# Side-chain swaps at a nanobody interface with a winged helix-turn-helix protein

The target was a winged helix-turn-helix domain-containing protein.

Target sequence: MSTLKTKKTLSQCDQILQHLQSGKTINPRQAWNLFGCYRLGARIHDLRKQNFPIVTKIIYKNGGNFAEYSLRIG

Starting nanobody sequence: QLQLVESGGGLVQAGGSLRLSCTASGFTFLMGWFRQGPGKEREFVASIATIVGNTNYADSVKGRFTISRDNAKNTLYLQMNSLKSEDTAVYYCAAGKLLSLSYYYLESGYDYWGKGTRVTVSS

The two are predicted to dock like this:
């Protein structure tokens, strides 16, 4: 049985890409909580290498900051 | 409901060319072509990611078929060159709401299907 044939066994890149295609944004905490991904930046880099138009927005809160990513469709 | 309408099928001699078209009524992240030959199961032919334009092909058609898309018209094309008798089939346009990097070559990766257009390649 191939894990690639079930909807539950998408790669982390695929999970993140489909999340973004649904019109949702993603940050590092969400990537960990949703998909077990602690290196979101690396996955975003992999997707950008495949020419996906991913936009980075820096969010400033409580004296810190974090990246928020979205997919530009238009 | 997204609708897909194929056209361009017909009779062609081996070695010839044919161009299939598929008009979609709306946007999807994945589009592709499948085909079903006489007495065979439907098989993957080619796919295109609509935003980035990345393409994939079944080994049996690589170098002979080219998938493309006109962004402005929501129209998918399949240029078929150097046709062989084994290319005889009903060709189906398909579309997936979301692109899966893992399932683009499987029927389960697609949510919408056209009625198909027949291609017959004679010797």
């Amino acid at each position: 049985m191939s894990t690639l044939k079930t909807k539950k066994t998408l790669s982390q890149c695929d999970q993140i890409l489909q999340h973004l295609q649904s019109g949702k944004t993603i940050n590092p905490r969400q990537a960990w909580n949703l998909f077990g991904c602690y290196r979101l930046g690396a996955r975003i880099h992999d997707l950008r290498k495949q020419n996906f138009p991913i936009v980075t927005k820096i969010i400033y809160k409580n004296g810190g900051n974090f990246a928020e990513y979205s997919l530009r469709i238009g | 409901q997204l609708q897909l309408v194929e056209s361009g099928g017909g009779l062609v001699q081996a070695g010839g060319s044919l161009r299939l078209s598929c008009t979609a009524s709306g946007f999807t992240f994945l589009m592709g072509w499948f085909r079903q030959g006489p007495g065979k199961e439907r098989e993957f032919v080619a796919s295109i990611a609509t935003i980035v334009g990345n393409t994939n092909y079944a080994d049996s058609v690589k170098g002979r078929f080219t998938i493309s898309r006109d962004n402005a018209k929501n129209t998918l094309y399949l240029q078929m060159n150097s046709l062989k008798s084994e290319d005889t089939a009903v060709y189906y346009c398909a579309a997936g709401k979301l692109l899966s990097l893992s399932y683009y070559y499987l029927e389960s990766g697609y949510d919408y299907w056209g009625k198909g257009t027949r291609v017959t390649v004679s010797s």

All structures and outcomes described here were predicted by computation, and none was verified by measurement.

## Nonpolar contacts around the target's Gln21 and Leu10

The first variant carried L98T (residues are numbered sequentially along each chain, not by an antibody scheme), and the modelled interface deteriorated sharply. The binder's Leu98 had rested against Gln18 and Gln21 on a target helix, but with threonine the nanobody could not be placed reliably. A shorter, more polar side chain probably could not cover the carbon stems of those glutamines. The starting design remained the current lead.

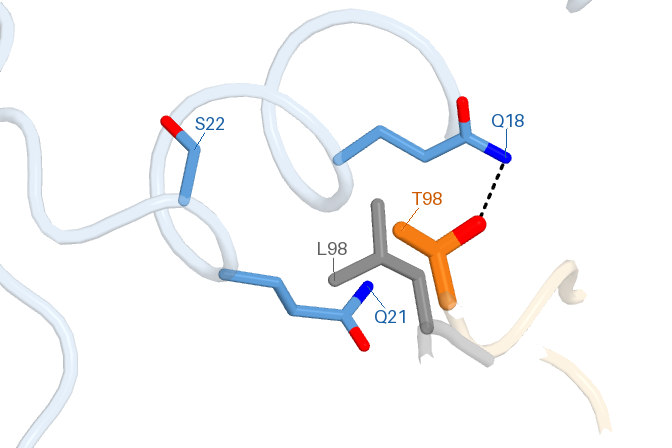
The L98T swap beside target Gln18, Gln21 and Ser22, with the old side chain in gray, the new one in orange and the target's residues in blue. The close-ups each come from a single predicted structure, whose polar contacts are dashed; the discussion ignores those that don't recur across predictions.

With F29N, the modelled interface deteriorated severely. The binder's Phe29 had bridged the target's helical Gln21 and Ile73, a loop residue near the end of the target chain. Asparagine gave no dependable binding arrangement, plausibly because a small amide offers little of the nonpolar surface that a ring provides.

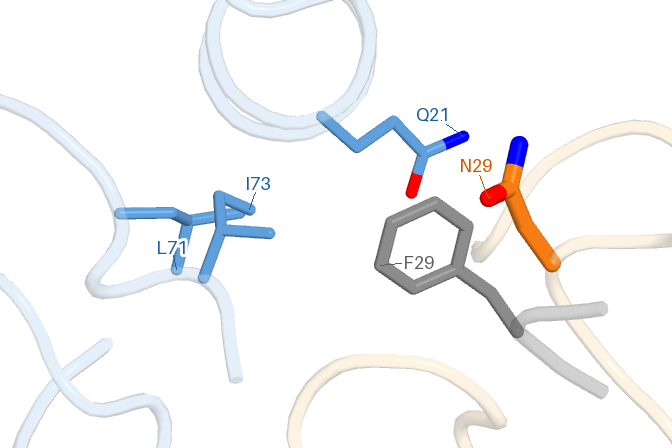
The F29N swap with target Gln21, Leu71 and Ile73.

Y103G also caused a large deterioration in the modelled interface. The binder's Tyr103 had lain against Leu10 in a target loop, and without it the complex had no well-defined arrangement. Glycine both removes the side chain and loosens the backbone, so either effect could have been responsible.

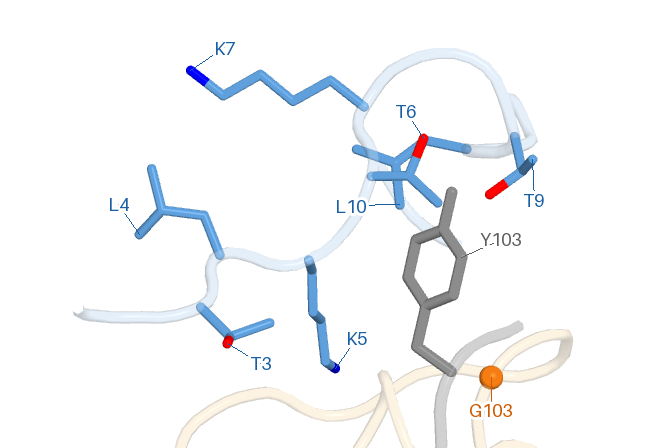
The Y103G swap near target Thr9, Leu10 and the stretch from Thr3 to Lys7.

The next swap was L99Y, which improved the modelled interface and gave a new current lead. Like the leucine before it, the binder's Tyr99 formed backbone hydrogen bonds to target Gln18 and Gln21 and leaned on target Phe52. Nearby, binder Leu101 lost its contact with target Leu17. The unchanged partners at position 99 did not explain the gain, although an aromatic ring may have fitted against Phe52 more broadly.

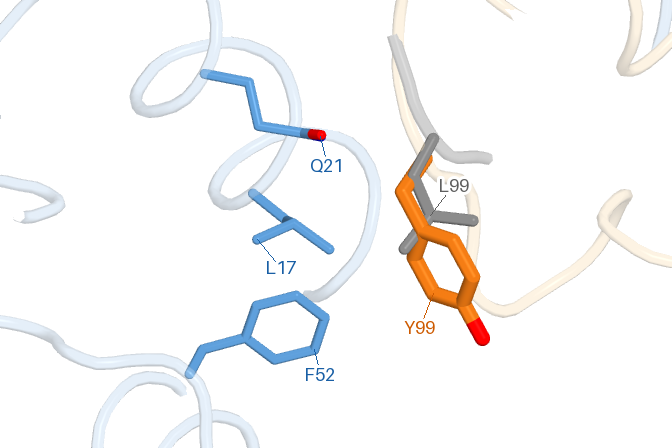
The L99Y swap with target Leu17, Gln21 and Phe52.

When L98R was added to that lead, the modelled interface deteriorated, and the swap was dropped. Arginine kept contact with target Gln21 but exchanged Gln18 for Ser22. Binder Phe27, Phe29 and Leu101 gained contacts with target Ile73, Leu71 and Cys13, respectively, while binder Tyr103 lost a hydrogen bond to the backbone of target Thr9. The added contacts did not compensate, perhaps because a flexible, charged side chain covered the uncharged glutamine pair poorly.

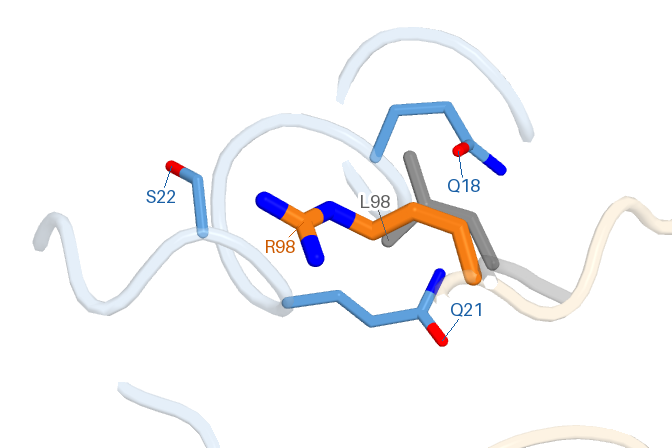
The L98R swap beside target Gln18, Gln21 and Ser22.

The modelled interface deteriorated greatly with L101Y. In the current lead, binder Leu101 hydrogen-bonded through its backbone to target Asp14 and sat against both that residue and target Phe52. The tyrosine variant had no trustworthy placement. Since tyrosine has the same backbone groups, a likely explanation was that its long, hydroxyl-tipped ring did not suit the space between the target's helix and loop.

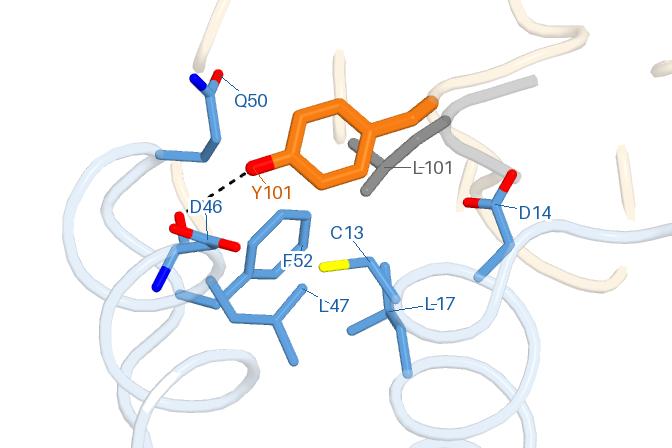
The L101Y swap among target Cys13, Asp14, Leu17, Leu47, Gln50 and Phe52.

L98F improved the modelled interface and was carried forward alongside Tyr99. The binder's Phe98 met the same target residues as leucine had, Gln18 and Gln21, while binder Leu101 stopped packing against target Asp14. Glutamine is polar at its tip, but its methylene groups and flat amide can both lie against a ring. That may be why phenylalanine did better here than leucine, threonine or arginine.

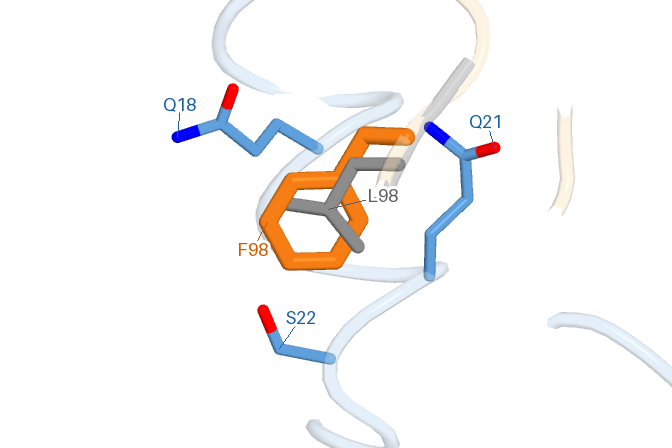
The L98F swap beside target Gln18, Gln21 and Ser22.

## The target's loops at Ile73 and Asn51

The F29I variant showed a steep deterioration in the modelled interface. Where binder Phe29 had spanned target Gln21 and Ile73, isoleucine left the nanobody without a reliable position. Hydrophobicity alone therefore seemed insufficient, since isoleucine is nonpolar but shorter than phenylalanine and branched close to the backbone.

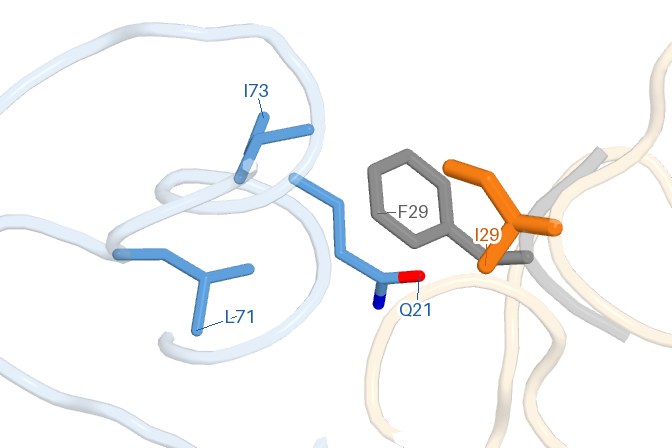
The F29I swap with target Gln21, Leu71 and Ile73.

Leucine came next, in F29L, and again the modelled interface deteriorated badly. Binder Leu29 still touched target Gln21 but no longer reached Ile73, while binder Ile51 shifted from target Leu71 to Ile73. Together with the asparagine and isoleucine results, this suggested that position 29 needed the reach and flat face of a ring to join the two parts of the target. Phe29 stayed.

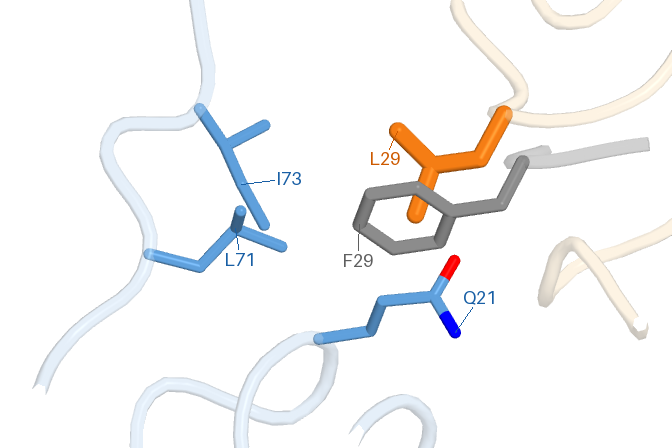
The F29L swap with target Gln21, Leu71 and Ile73.

With V52S the modelled interface improved, and serine joined Phe98 and Tyr99 in the current lead. Just before the swap, binder Val52 touched only target Asn51, whereas Ser52 touched both Asn51 and Phe52 in that target loop. Binder Asn54 also gained a hydrogen bond to target Asn51, and binder Ile51 gained contact with target Ile73. The smaller, polar side chain may have let this whole binder segment settle more closely, so that part of the benefit came through its neighbours.

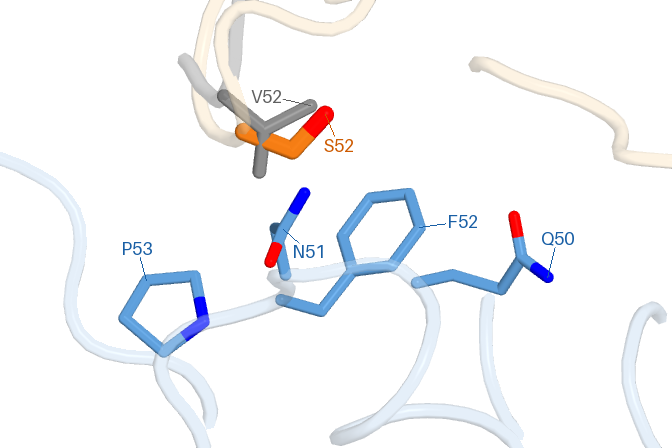
The V52S swap facing target Gln50, Asn51, Phe52 and Pro53.

## Around the target's Phe52, the glutamine pair and the rim at Lys5

Y99T made the modelled interface deteriorate sharply. Binder Thr99 kept both contacts that Tyr99 had in this lead, a backbone hydrogen bond to target Gln21 and packing against target Phe52. Binder Phe98 even gained target Ser22, and binder Leu101 gained target Leu17 and Phe52. These contacts did not account for the loss, though a small polar side chain presumably buried much less surface than the ring.

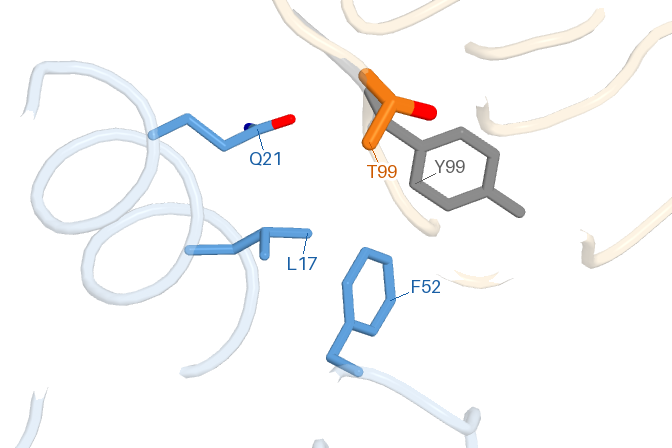
The Y99T swap with target Leu17, Gln21 and Phe52.

After D111E, the modelled interface was essentially unchanged. Binder Asp111 had only grazed Lys5 in a target loop, and glutamate made no lasting contact with the target. Lengthening an acidic side chain near a lysine thus produced no stable salt bridge, and the current lead kept its aspartate.

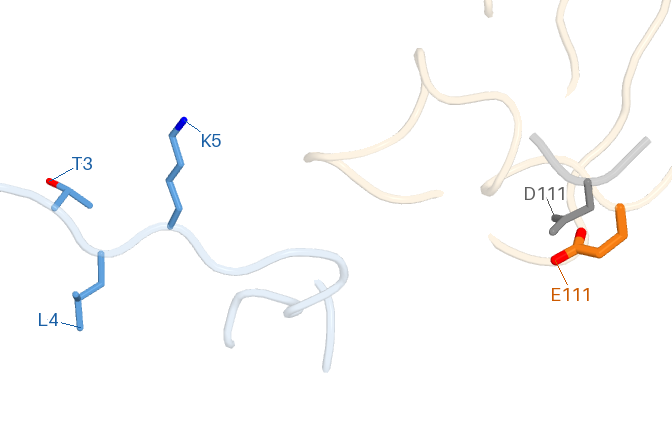
The D111E swap near target Thr3, Leu4 and Lys5.

In the L101N variant, the modelled interface deteriorated. Binder Asn101 preserved the backbone hydrogen bond to target Asp14 and replaced leucine's packing against target Gln50 with a hydrogen bond. Elsewhere, binder Phe98 gained target Ser22, and binder Tyr103 lost its bond to the backbone of target Thr9. An amide must shed water to enter an interface, and the new bond may not have repaid that cost. Leu101 was retained.

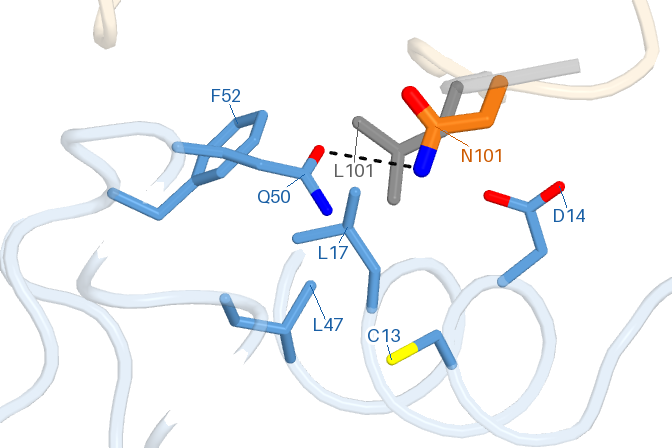
The L101N swap among target Cys13, Asp14, Leu17, Leu47, Gln50 and Phe52.

A49S left the modelled interface about where it was. Binder Ala49 had no persistent target contact, and serine merely brushed target Phe52, while binder Ile51 traded target Ile73 for Phe52. The added hydroxyl seemed too peripheral to matter, and the swap was not kept.

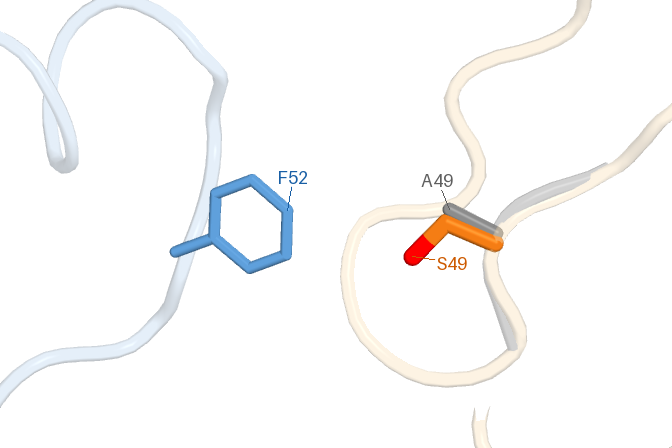
The A49S swap near target Phe52.

A large deterioration of the modelled interface followed Y99H. Binder His99 retained the backbone hydrogen bond to target Gln21 and the contact with target Phe52, so the contacts offered no explanation. Histidine's ring is smaller and more polar than tyrosine's, which suggested that aromatic character was not enough without ample nonpolar surface.

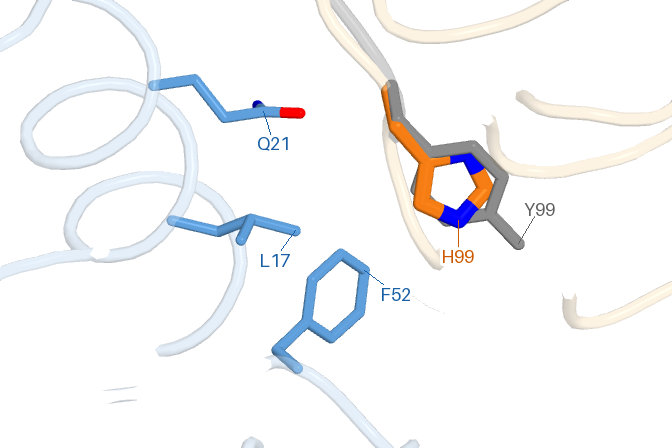
The Y99H swap with target Leu17, Gln21 and Phe52.

The modelled interface held roughly steady with F98Y. Binder Tyr98 covered target Gln18 and Gln21, as phenylalanine had, and extended to Ser22. The shared ring probably did the useful work, with the hydroxyl tolerated but adding little. The current lead kept Phe98.

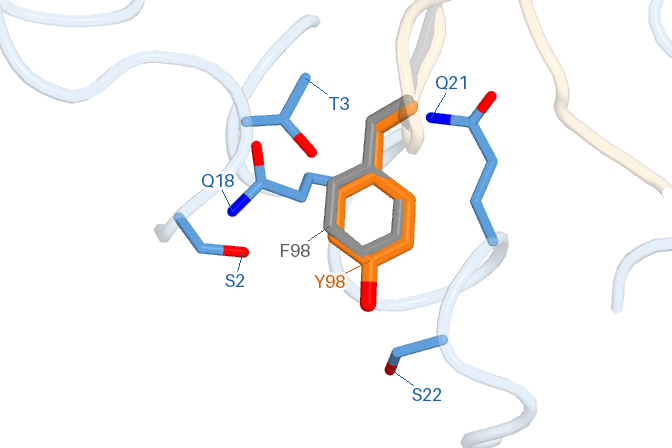
The F98Y swap with target Gln18, Gln21, Ser22, Ser2 and Thr3.

Under Y99V the modelled interface deteriorated, so Tyr99 stayed. Binder Val99 still bonded through its backbone to target Gln21 and touched target Phe52, and binder Leu101 gained contacts with target Leu17 and Phe52. The setback was milder than with threonine, which has nearly the same shape but carries a hydroxyl in place of a methyl. Across the series, position 99 appeared to reward both size and nonpolar surface.

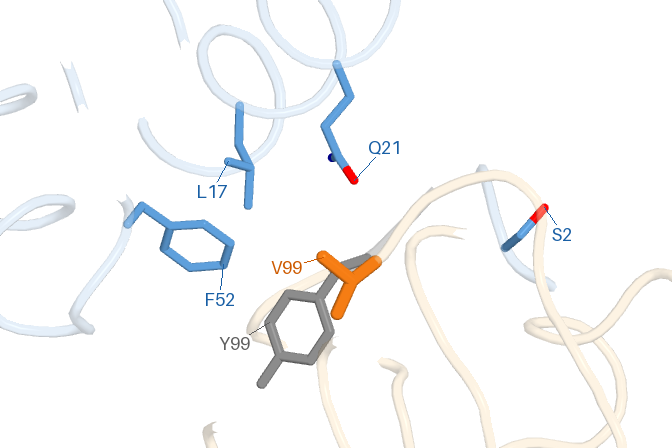
The Y99V swap with target Ser2, Leu17, Gln21 and Phe52.

D111Y made no appreciable difference to the modelled interface and was not adopted. The faint contact between binder Asp111 and target Lys5 disappeared, and tyrosine found no stable partner. Binder Asn54 gained a hydrogen bond to target Gln50 and binder Phe98 reached target Ser22, without evident benefit. As with glutamate, position 111 seemed to lie outside the working interface.

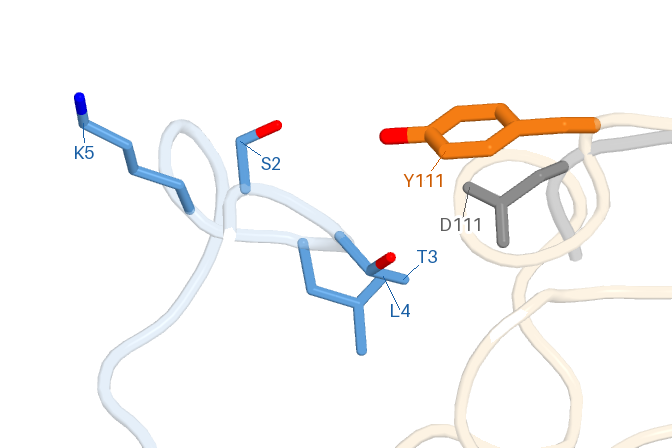
The D111Y swap near target Ser2, Thr3, Leu4 and Lys5.

## The interface as a whole

The best-ranked design combined V52S, L98F and L99Y. Its modelled interface was greatly improved over that of the starting design and was predicted with confidence.

Final nanobody sequence: QLQLVESGGGLVQAGGSLRLSCTASGFTFLMGWFRQGPGKEREFVASIATISGNTNYADSVKGRFTISRDNAKNTLYLQMNSLKSEDTAVYYCAAGKFYSLSYYYLESGYDYWGKGTRVTVSS

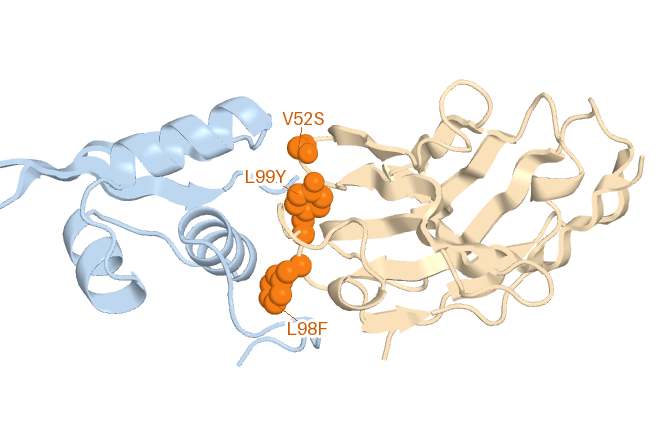
The whole final complex, with the target in pale blue, the binder in pale orange and the side chains that differ from the start as orange spheres.

The predictions favored a binder that laid broad aromatic side chains around the target's Gln21. Binder Phe29 bridged that residue and target Ile73, phenylalanine or tyrosine at 98 covered target Gln18 and Gln21, and binder Tyr99 rested on target Phe52 while its backbone bonded to Gln21. Next along the binder, Ser100, Ser102 and the backbone of Leu101 hydrogen-bonded to target Asp14, although neither serine was varied. A medium-sized nonpolar side chain did best at 101, and binder Tyr103 held target Leu10 and the backbone of Thr9. At the target's Gln50 to Pro53 stretch, the predictions preferred a small serine to valine at binder position 52, flanked by packing from binder Ile51 and hydrogen bonds from binder Asn54.

The predictions disfavored giving up the ring at binder position 29, threonine or arginine at 98, small or more polar replacements for tyrosine at 99, a bulky ring or an amide at 101, and glycine at 103. The swaps tried at the peripheral binder positions 49 and 111 brought no predicted gain.